The target is a zinc finger protein from Streptomycetaceae, or possibly one domain of it. Its binding site spans helices and loops rich in aromatic side chains.

Target sequence: MLHKMHAEYGDQGRSGPVARWHMVQDEKHVGLCGRDLPEDAATLDSTEWGRTEEPCCRQCGVVWFQSVPFLADEHDRSSYLNK

Starting minibinder, 94 residues: SNLSPREVIREGERLRNRLLAEVDSLTKEEFVRTIDEVIEVAKSLPDIEEVRDMIEFLRDMRNVSPKALSNAAFVLMKAINFLIKVAEEEIAAQ

Predicted starting complex, target first:
């Protein structure tokens, strides 16, 4: 099951910084929390969860840990050391 | 120590629930202590490649940036769910 992070933007829209990251299933444009996100929102690989400076949606995190199994290939062992 | 599979599930659930309750106030020291508790729980599971790989992942996670702690806590909760699933499979095999 493929998940990606999708951007929520603040008042400046896509011209401004990412306000918050959401976890999104497959090709959908709705966060696991239920929030609709722009179809052209910036994306990050799900392995970036826990590594961004911008905040991540708490509700997405809760749904993600409860419903999406840990897959070893989503969490490269060195990912937290290469900063 | 050697926890039974049911004890692994109970301890995993306790640690996961504690993480969720504390996610907004977590310090790096508390996070690393929780990781170490999870590693000790994982050592009660069968010595299979998936569990060994998880233990190494958990050791690496001890080096997380303090800025990413609350986000990383959800990754740790998923790791705990993996360990719980291994314990559940062991019970089913008995």
């Amino acid at each position: 099951m493929l998940h990606k992070m999708h951007a929520e933007y603040g008042d400046q829209g896509r011209s401004g910084p990412v306000a918050r990251w959401h976890m999104v299933q497959d090709e959908k444009h709705v966060g696991l929390c239920g929030r609709d996100l722009p179809e052209d929102a910036a994306t990050l690989d799900s392995t970036e969860w826990g590594r961004t400076e911008e905040p991540c949606c708490r509700q997405c995190g809760v749904v993600w840990f409860q419903s999406v199994p840990f897959l070893a290939d989503e969490h490269d062992r060195s990912s937290y050391l290469n900063k | 120590s050697n926890l039974s599979p049911r004890e692994v599930i109970r301890e995993g659930e306790r640690l996961r629930n504690r993480l969720l309750a504390e996610v907004d106030s977590l310090t790096k020291e508390e996070f690393v202590r929780t990781i170490d508790e999870v590693i000790e729980v994982a050592k009660s599971l069968p010595d299979i490649e998936e569990v060994r790989d998880m233990i190494e992942f958990l050791r690496d996670m001890r080096n997380v940036s303090p800025k990413a702690l609350s986000n990383a806590a959800f990754v740790l909760m998923k790791a705990i769910n993996f360990l719980i699933k291994v314990a559940e499979e062991e019970i089913a095999a008995q």

At the start, binder helix 4 laid F74, V75, M77 and K78 against the target surface around W64 and F65. Helix 3 covered target F70, Y80 and L81, while helix 1 and the following loop reached target F65 and R58. All structures and effects described here are a model's predictions, plausible but never measured. Each mutant was made from, and compared with, the best binder so far, called the baseline.

## Mutant 1

E56→Y/A68→L/A79→L lowered predicted affinity. The original residues only grazed the target: E56 at target R77, A68 at target G50 and R51, and A79 at target F70. The mutant could not be placed reliably, so crowding by the larger side chains is only a guess.

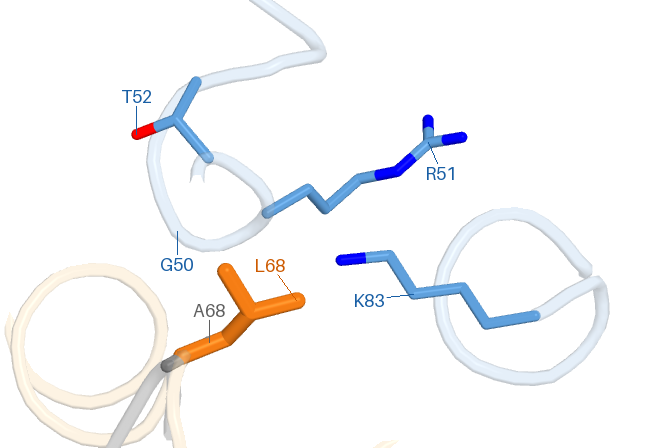
A68→L overlaid on the baseline pose, with the old side chain gray, the new one orange, and target G50, R51, T52 and K83 blue. Here and below, any dashes link polar atoms that lie close in one sampled model; the discussion ignores those that don't recur across predictions.

## Mutant 2

Predicted affinity was lower with D53→E/M61→V/A68→S/K78→M, and no dependable complex emerged. Binder K78 had rested against target W64, F65 and F70 while hydrogen bonding to the backbone of target V68. Methionine cannot donate that bond, a plausible cost, though the salt bridge from D53 to target R77 may also have suffered.

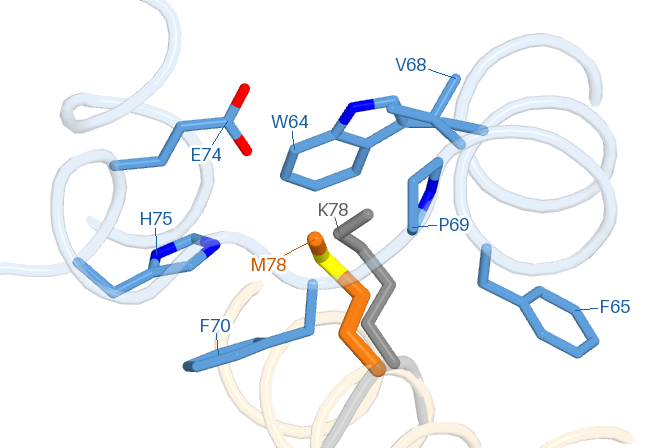
K78→M overlaid on the baseline pose, among target W64, F65, V68 and F70.

## Mutant 3

R16→E/F57→L/F74→Y/K78→N gave lower predicted affinity, with an uncertain binding mode. Binder R16, F74 and K78 had all touched target F65, and F57 had met target F70, R77 and Y80. Much of the aromatic interface was altered together, so no substitution can be singled out.

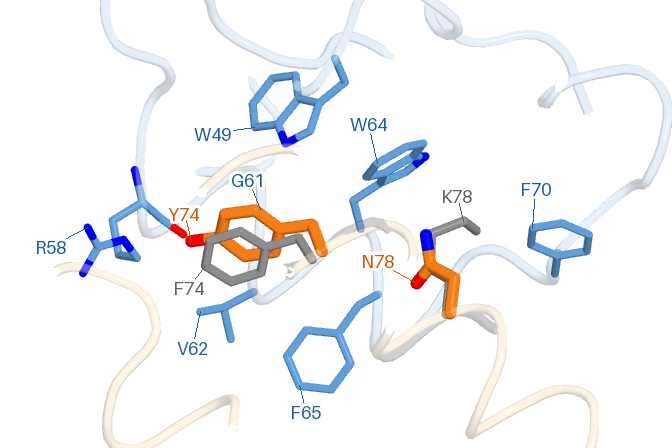
K78→N and F74→Y superimposed on the baseline pose, near target R58, V62, W64 and F65.

## Mutant 4

D53→K left predicted affinity about the same. This helix 3 position traded a salt bridge with target R77 for one with target D73, which may explain why reversing its charge was tolerated. Binder A79 gained contact with target F70, while V75 lost target W64. The substitution was not kept.

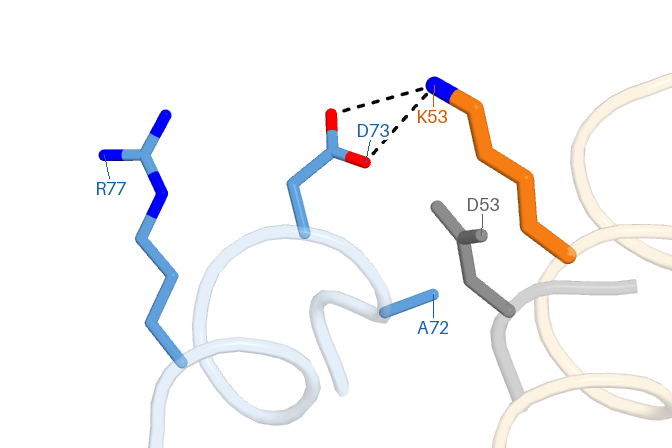
D53→K beside target A72, D73 and R77.

## Mutant 5

With V32→I/D60→H/M61→Y/F82→A, predicted affinity was essentially unchanged, and the baseline stayed. Binder H60 loosened the contact with target L81, Y61 only brushed target W49, G50 and Y80, and I32 lay outside the interface. A82 still reached target F70, suggesting that a ring was dispensable there, although opposing effects could have cancelled.

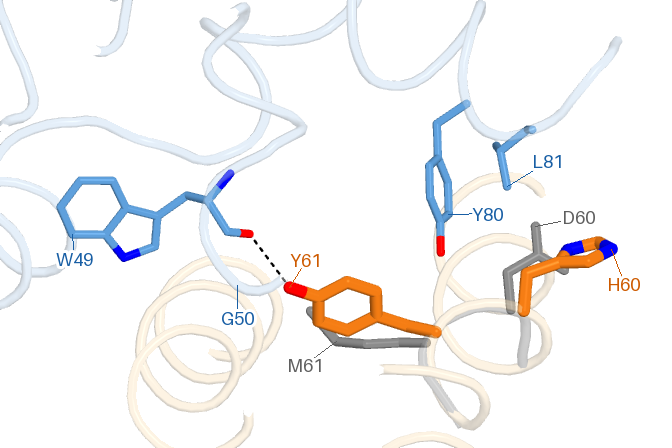
D60→H and M61→Y near target W49, G50, Y80 and L81, with the old binder overlaid on the new pose.

## Mutant 6

D53→K/M54→T/K78→R made predicted affinity much higher and became the baseline. Binder R78 kept lysine's aromatic contacts and extended its backbone hydrogen bonding from target V68 to P69. T54 still touched target F70, and K53 paired with target D73. Elsewhere, binder D60 and N71 gained hydrogen bonds with target Y80 and W49 respectively, while V23 eased away from target R58.

Since D53→K alone had been neutral, the gain probably involved T54, R78 or the combination, perhaps by letting the helices seat better.

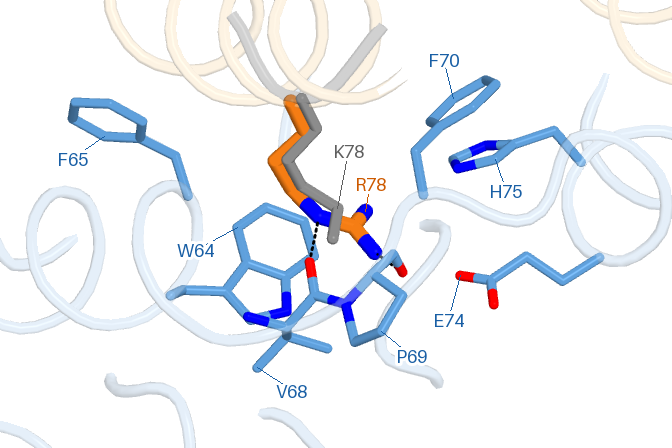
K78→R among target W64, F65, V68, P69 and F70.

## Mutant 7

Predicted affinity fell sharply with F57→V/D60→E/N71→R/F74→Y, and the binder's placement became unreliable. In the baseline, N71 on helix 4 hydrogen bonded to the backbone of target T52, E54 and C56. A long arginine would probably struggle to replace that compact amide, and valine would cover less of target F70, H75 and Y80 than F57 had.

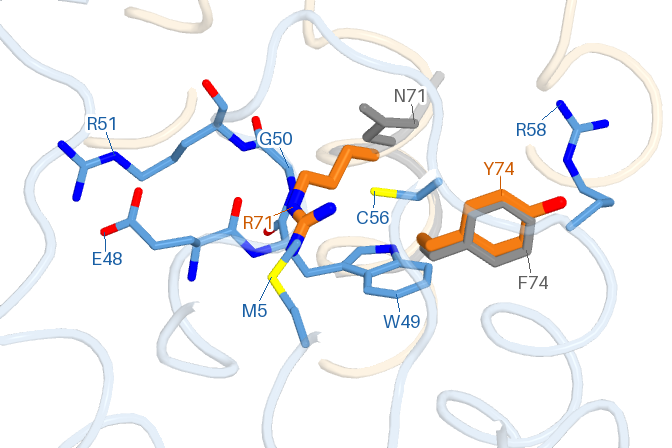
N71→R and F74→Y overlaid on the baseline pose, near target W49, G50, C56 and R58.

## Mutant 8

I9→A/V75→M/M77→A/N81→R came out much lower in predicted affinity. Binder I9 had no stable target contact, but V75 had sat against target W49 and W64, while M77 and N81 engaged target F65 through packing and a backbone hydrogen bond. The helix 4 substitutions are the likelier causes, though there was no trustworthy complex to inspect.

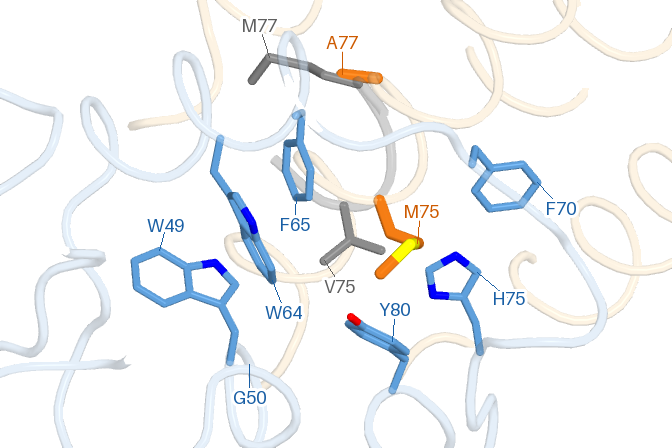
V75→M and M77→A with target W49, W64 and F65.

## Mutant 9

For V32→E/L45→P/V75→M/R78→K, predicted affinity was far lower and the binding mode unresolved. Methionine may have fitted poorly against target W49 and W64, while lysine preserved the charge at binder position 78. V32 and L45 lay outside the interface, but a new charge or a proline could have disturbed the binder's own fold.

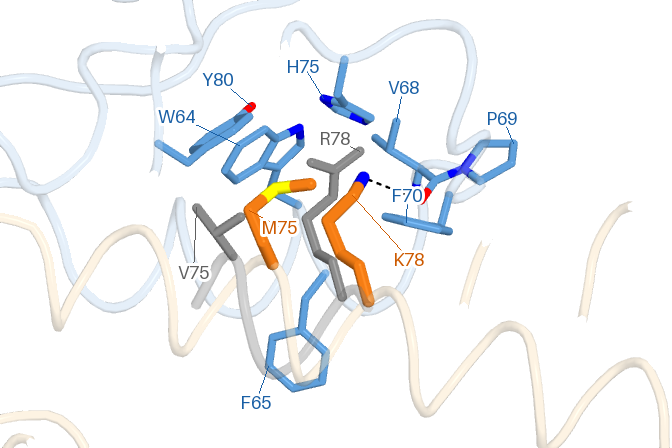
R78→K and V75→M with target W64, F65, V68 and P69.

## Mutant 10

F57→Y/N71→D/V75→L cut predicted affinity heavily, leaving no convincing complex. These substitutions look conservative, yet aspartate cannot donate hydrogen bonds to the target backbone as asparagine can. Tyrosine also added a hydroxyl near target F70 and H75, and leucine changed the shape facing target W64. Any of these could have mattered.

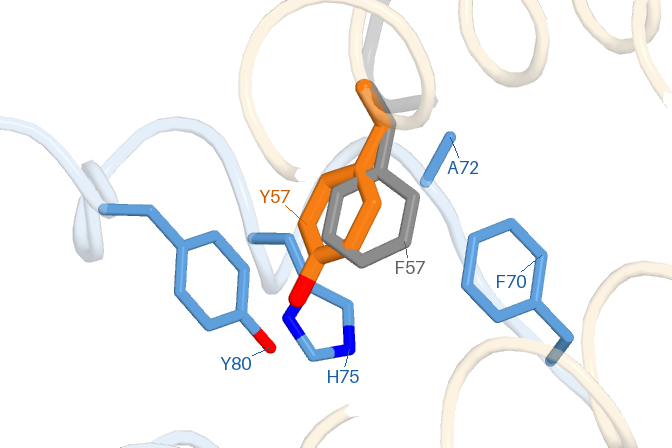
F57→Y superimposed on the baseline pose, beside target F70, A72, H75 and Y80.

## Mutant 11

Much lower predicted affinity followed V23→W/M77→Y/R78→Y. Flexible binder M77 and R78 had fitted around target F65, and V23 had just skimmed target R58. With no reliable pose, one can only infer that the rigid rings fitted badly or that arginine's backbone bonds were missed.

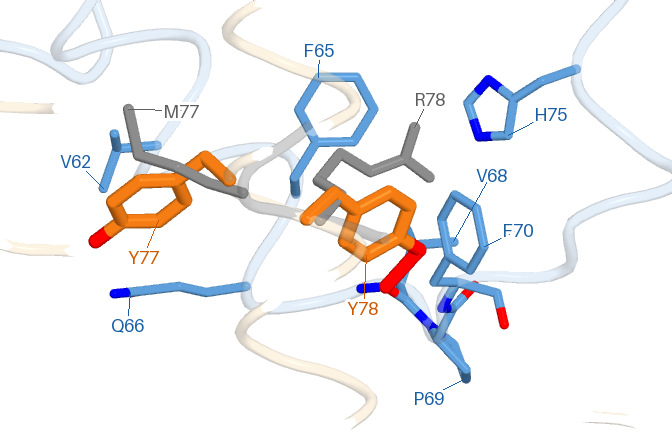
R78→Y and M77→Y near target F65, V68, P69 and F70.

## Mutant 12

A79→S alone lowered predicted affinity. Serine on helix 4 still touched target F70, as alanine had, but binder K53 lost its packing against target D73. A hydroxyl is costly to bury without a partner, so the phenyl ring probably favored alanine's nonpolar methyl.

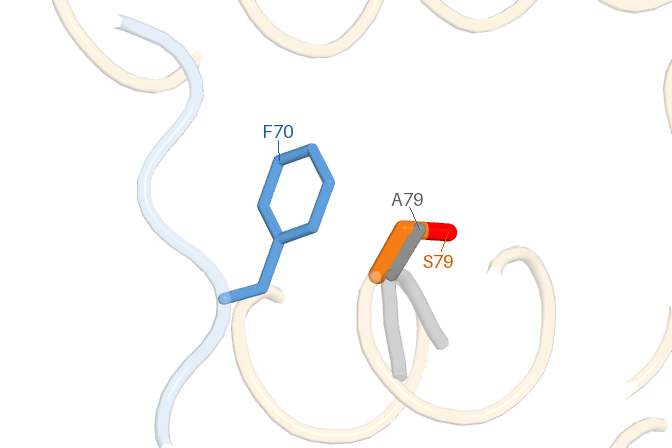
A79→S next to target F70.

## Mutant 13

L20→V/D60→W/N71→Q/R78→M sent predicted affinity far lower, and the model settled on no clear arrangement. Binder L20 had no lasting target contact in this baseline, whereas D60, N71 and R78 all hydrogen bonded to target backbone. Changing the reach or chemistry of those anchors together probably accounted for the loss.

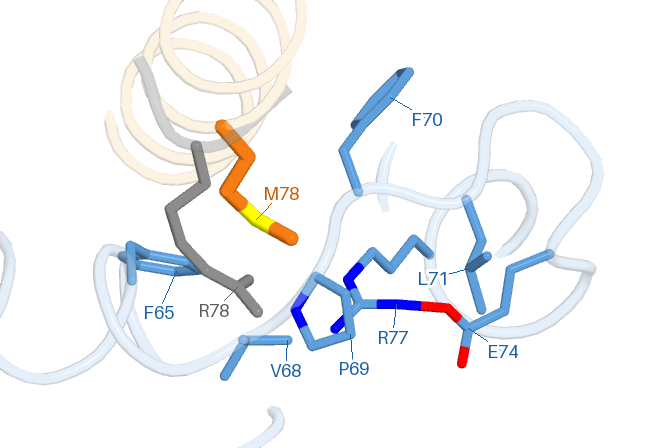
R78→M near target F65, V68, P69 and F70.

## Mutant 14

Predicted affinity was higher with L69→V, which joined the baseline. Neither side chain at this helix 4 position made sustained target contact, but binder S65 gained a hydrogen bond to target E53. The benefit was presumably indirect, perhaps from a small adjustment in the binder's packing.

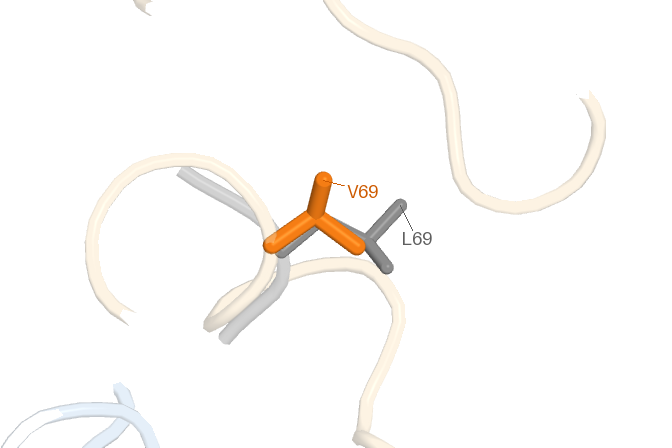
L69→V, with no target residue near enough to be shown.

## Mutant 15

I9→A/M61→L/V75→I/R78→K raised predicted affinity, and all four were carried forward. Binder L61 kept methionine's contact with target Y80, I75 kept target W64 but not W49, and A9 stayed off the interface. K78 retained arginine's contacts, including the bonds to target V68 and P69, so these did not require arginine.

Binder S65 and N71 lost hydrogen bonds to target E53 and E54 respectively, and binder A72 left target G50. The contacts therefore do not explain the gain.

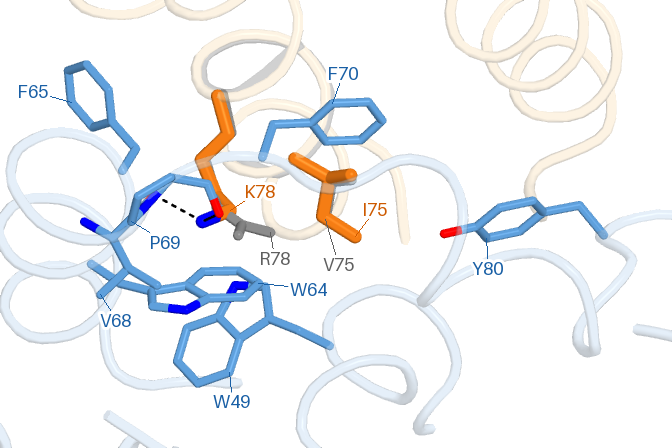
R78→K and V75→I among target W49, W64, F65, V68 and P69.

## Mutant 16

With D24→Y/M77→F/A79→Y, predicted affinity dropped steeply and no credible pose remained. Tyrosine removed the charge that binder loop residue D24 had used to pair with target R58. The new rings at binder positions 77 and 79 may also have crowded target F65 and F70.

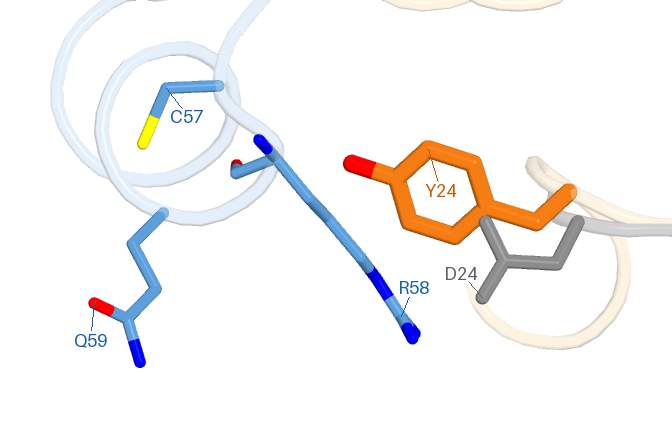
D24→Y overlaid on the baseline pose, beside target C57, R58 and Q59.

## Mutant 17

D60→N/A79→L/F82→V had much lower predicted affinity. Binder N60 touched target Y80 and L81 but lacked aspartate's hydrogen bonds to target S79 and the Y80 backbone. L79 and V82 still met target F70, while T54 lost it and K53 lost its salt bridge to target D73. Helix 3 seems to have loosened, through the missing bonds, the bulkier L79 or both.

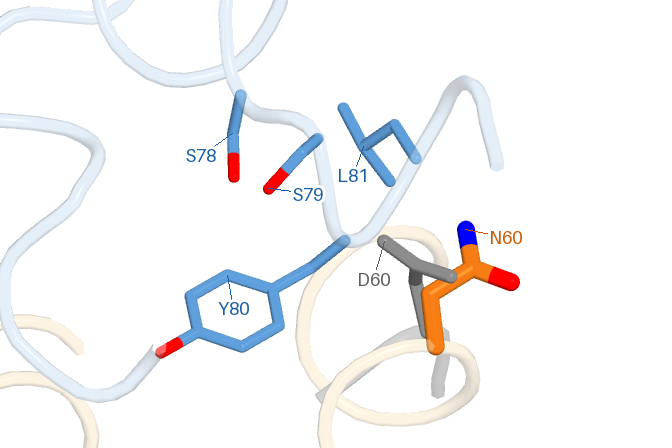
D60→N beside target S78, S79, Y80 and L81.

## Mutant 18

Predicted affinity was far lower for V23→I/T54→L/D60→E. Binder I23 and L54 kept their predecessors' contacts, but E60 lost the hydrogen bonds and merely skimmed the target, and binder N63 and V64 parted from target Y80. Glutamate keeps the charge, so its extra length may have been the problem, though L54 could have contributed.

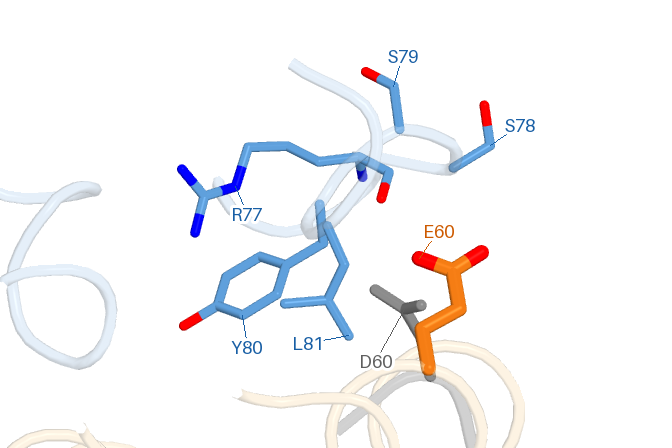
D60→E beside target R77, S78, S79, Y80 and L81.

## Mutant 19

F74→W/M77→V/N81→R greatly lowered predicted affinity, with no well-defined complex. Binder F74 had lain over target G61, between R58, V62 and F65, a space that may be too tight for tryptophan. The other substitutions shortened one side chain touching target F65 and replaced the amide bonded to its backbone.

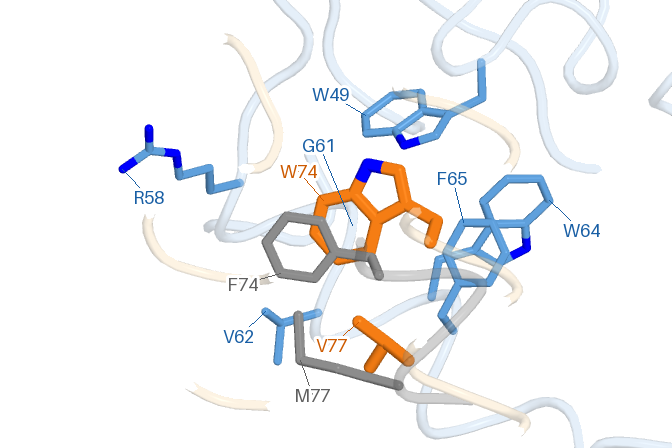
F74→W and M77→V among target R58, G61, V62 and F65.

## The final design and what the target favors

The best design was mutant 15, with much higher predicted affinity than the start. Its net substitutions were I9→A/D53→K/M54→T/M61→L/L69→V/V75→I, position 78 having returned to lysine.

Final sequence: SNLSPREVAREGERLRNRLLAEVDSLTKEEFVRTIDEVIEVAKSLPDIEEVRKTIEFLRDLRNVSPKAVSNAAFILMKAINFLIKVAEEEIAAQ

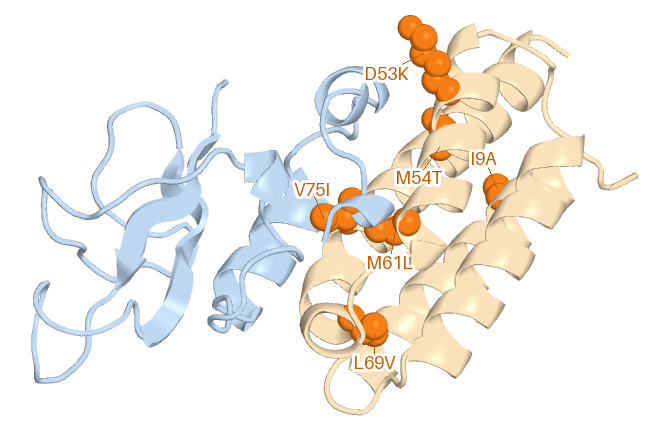
The final complex, with the target pale blue, the binder pale orange and side chains that differ from the start as orange spheres.

The predictions favor close nonpolar packing around the target's aromatic residues, combined with hydrogen bonds to its backbone. On binder helix 4, that means phenylalanine at 74 over target G61, valine or isoleucine at 75 against target W64, methionine at 77 against target F65, and alanine at 79 against target F70. Position 78 suits lysine or arginine, whose long chains can cross the rings and reach the backbone of target V68 and P69. Asparagines at 71 and 81 supply compact polar contacts.

On helix 3, the predictions favor F57 among target F70, H75 and Y80, and aspartate at 60 for target S79 and Y80, supported by T54 and L61. Position 53 accepted either charge, while binder D24 paired with target R58. Positions outside the interface deserve attention too, as L69→V showed.

The modelled results argue against serine at 79, larger residues at 74 or 79, rings at 77, an uncharged residue at 78, and replacing D60 or N71 once their hydrogen bonds have formed. Only the serine was tested alone, so the other cautions are inferences from combined substitutions.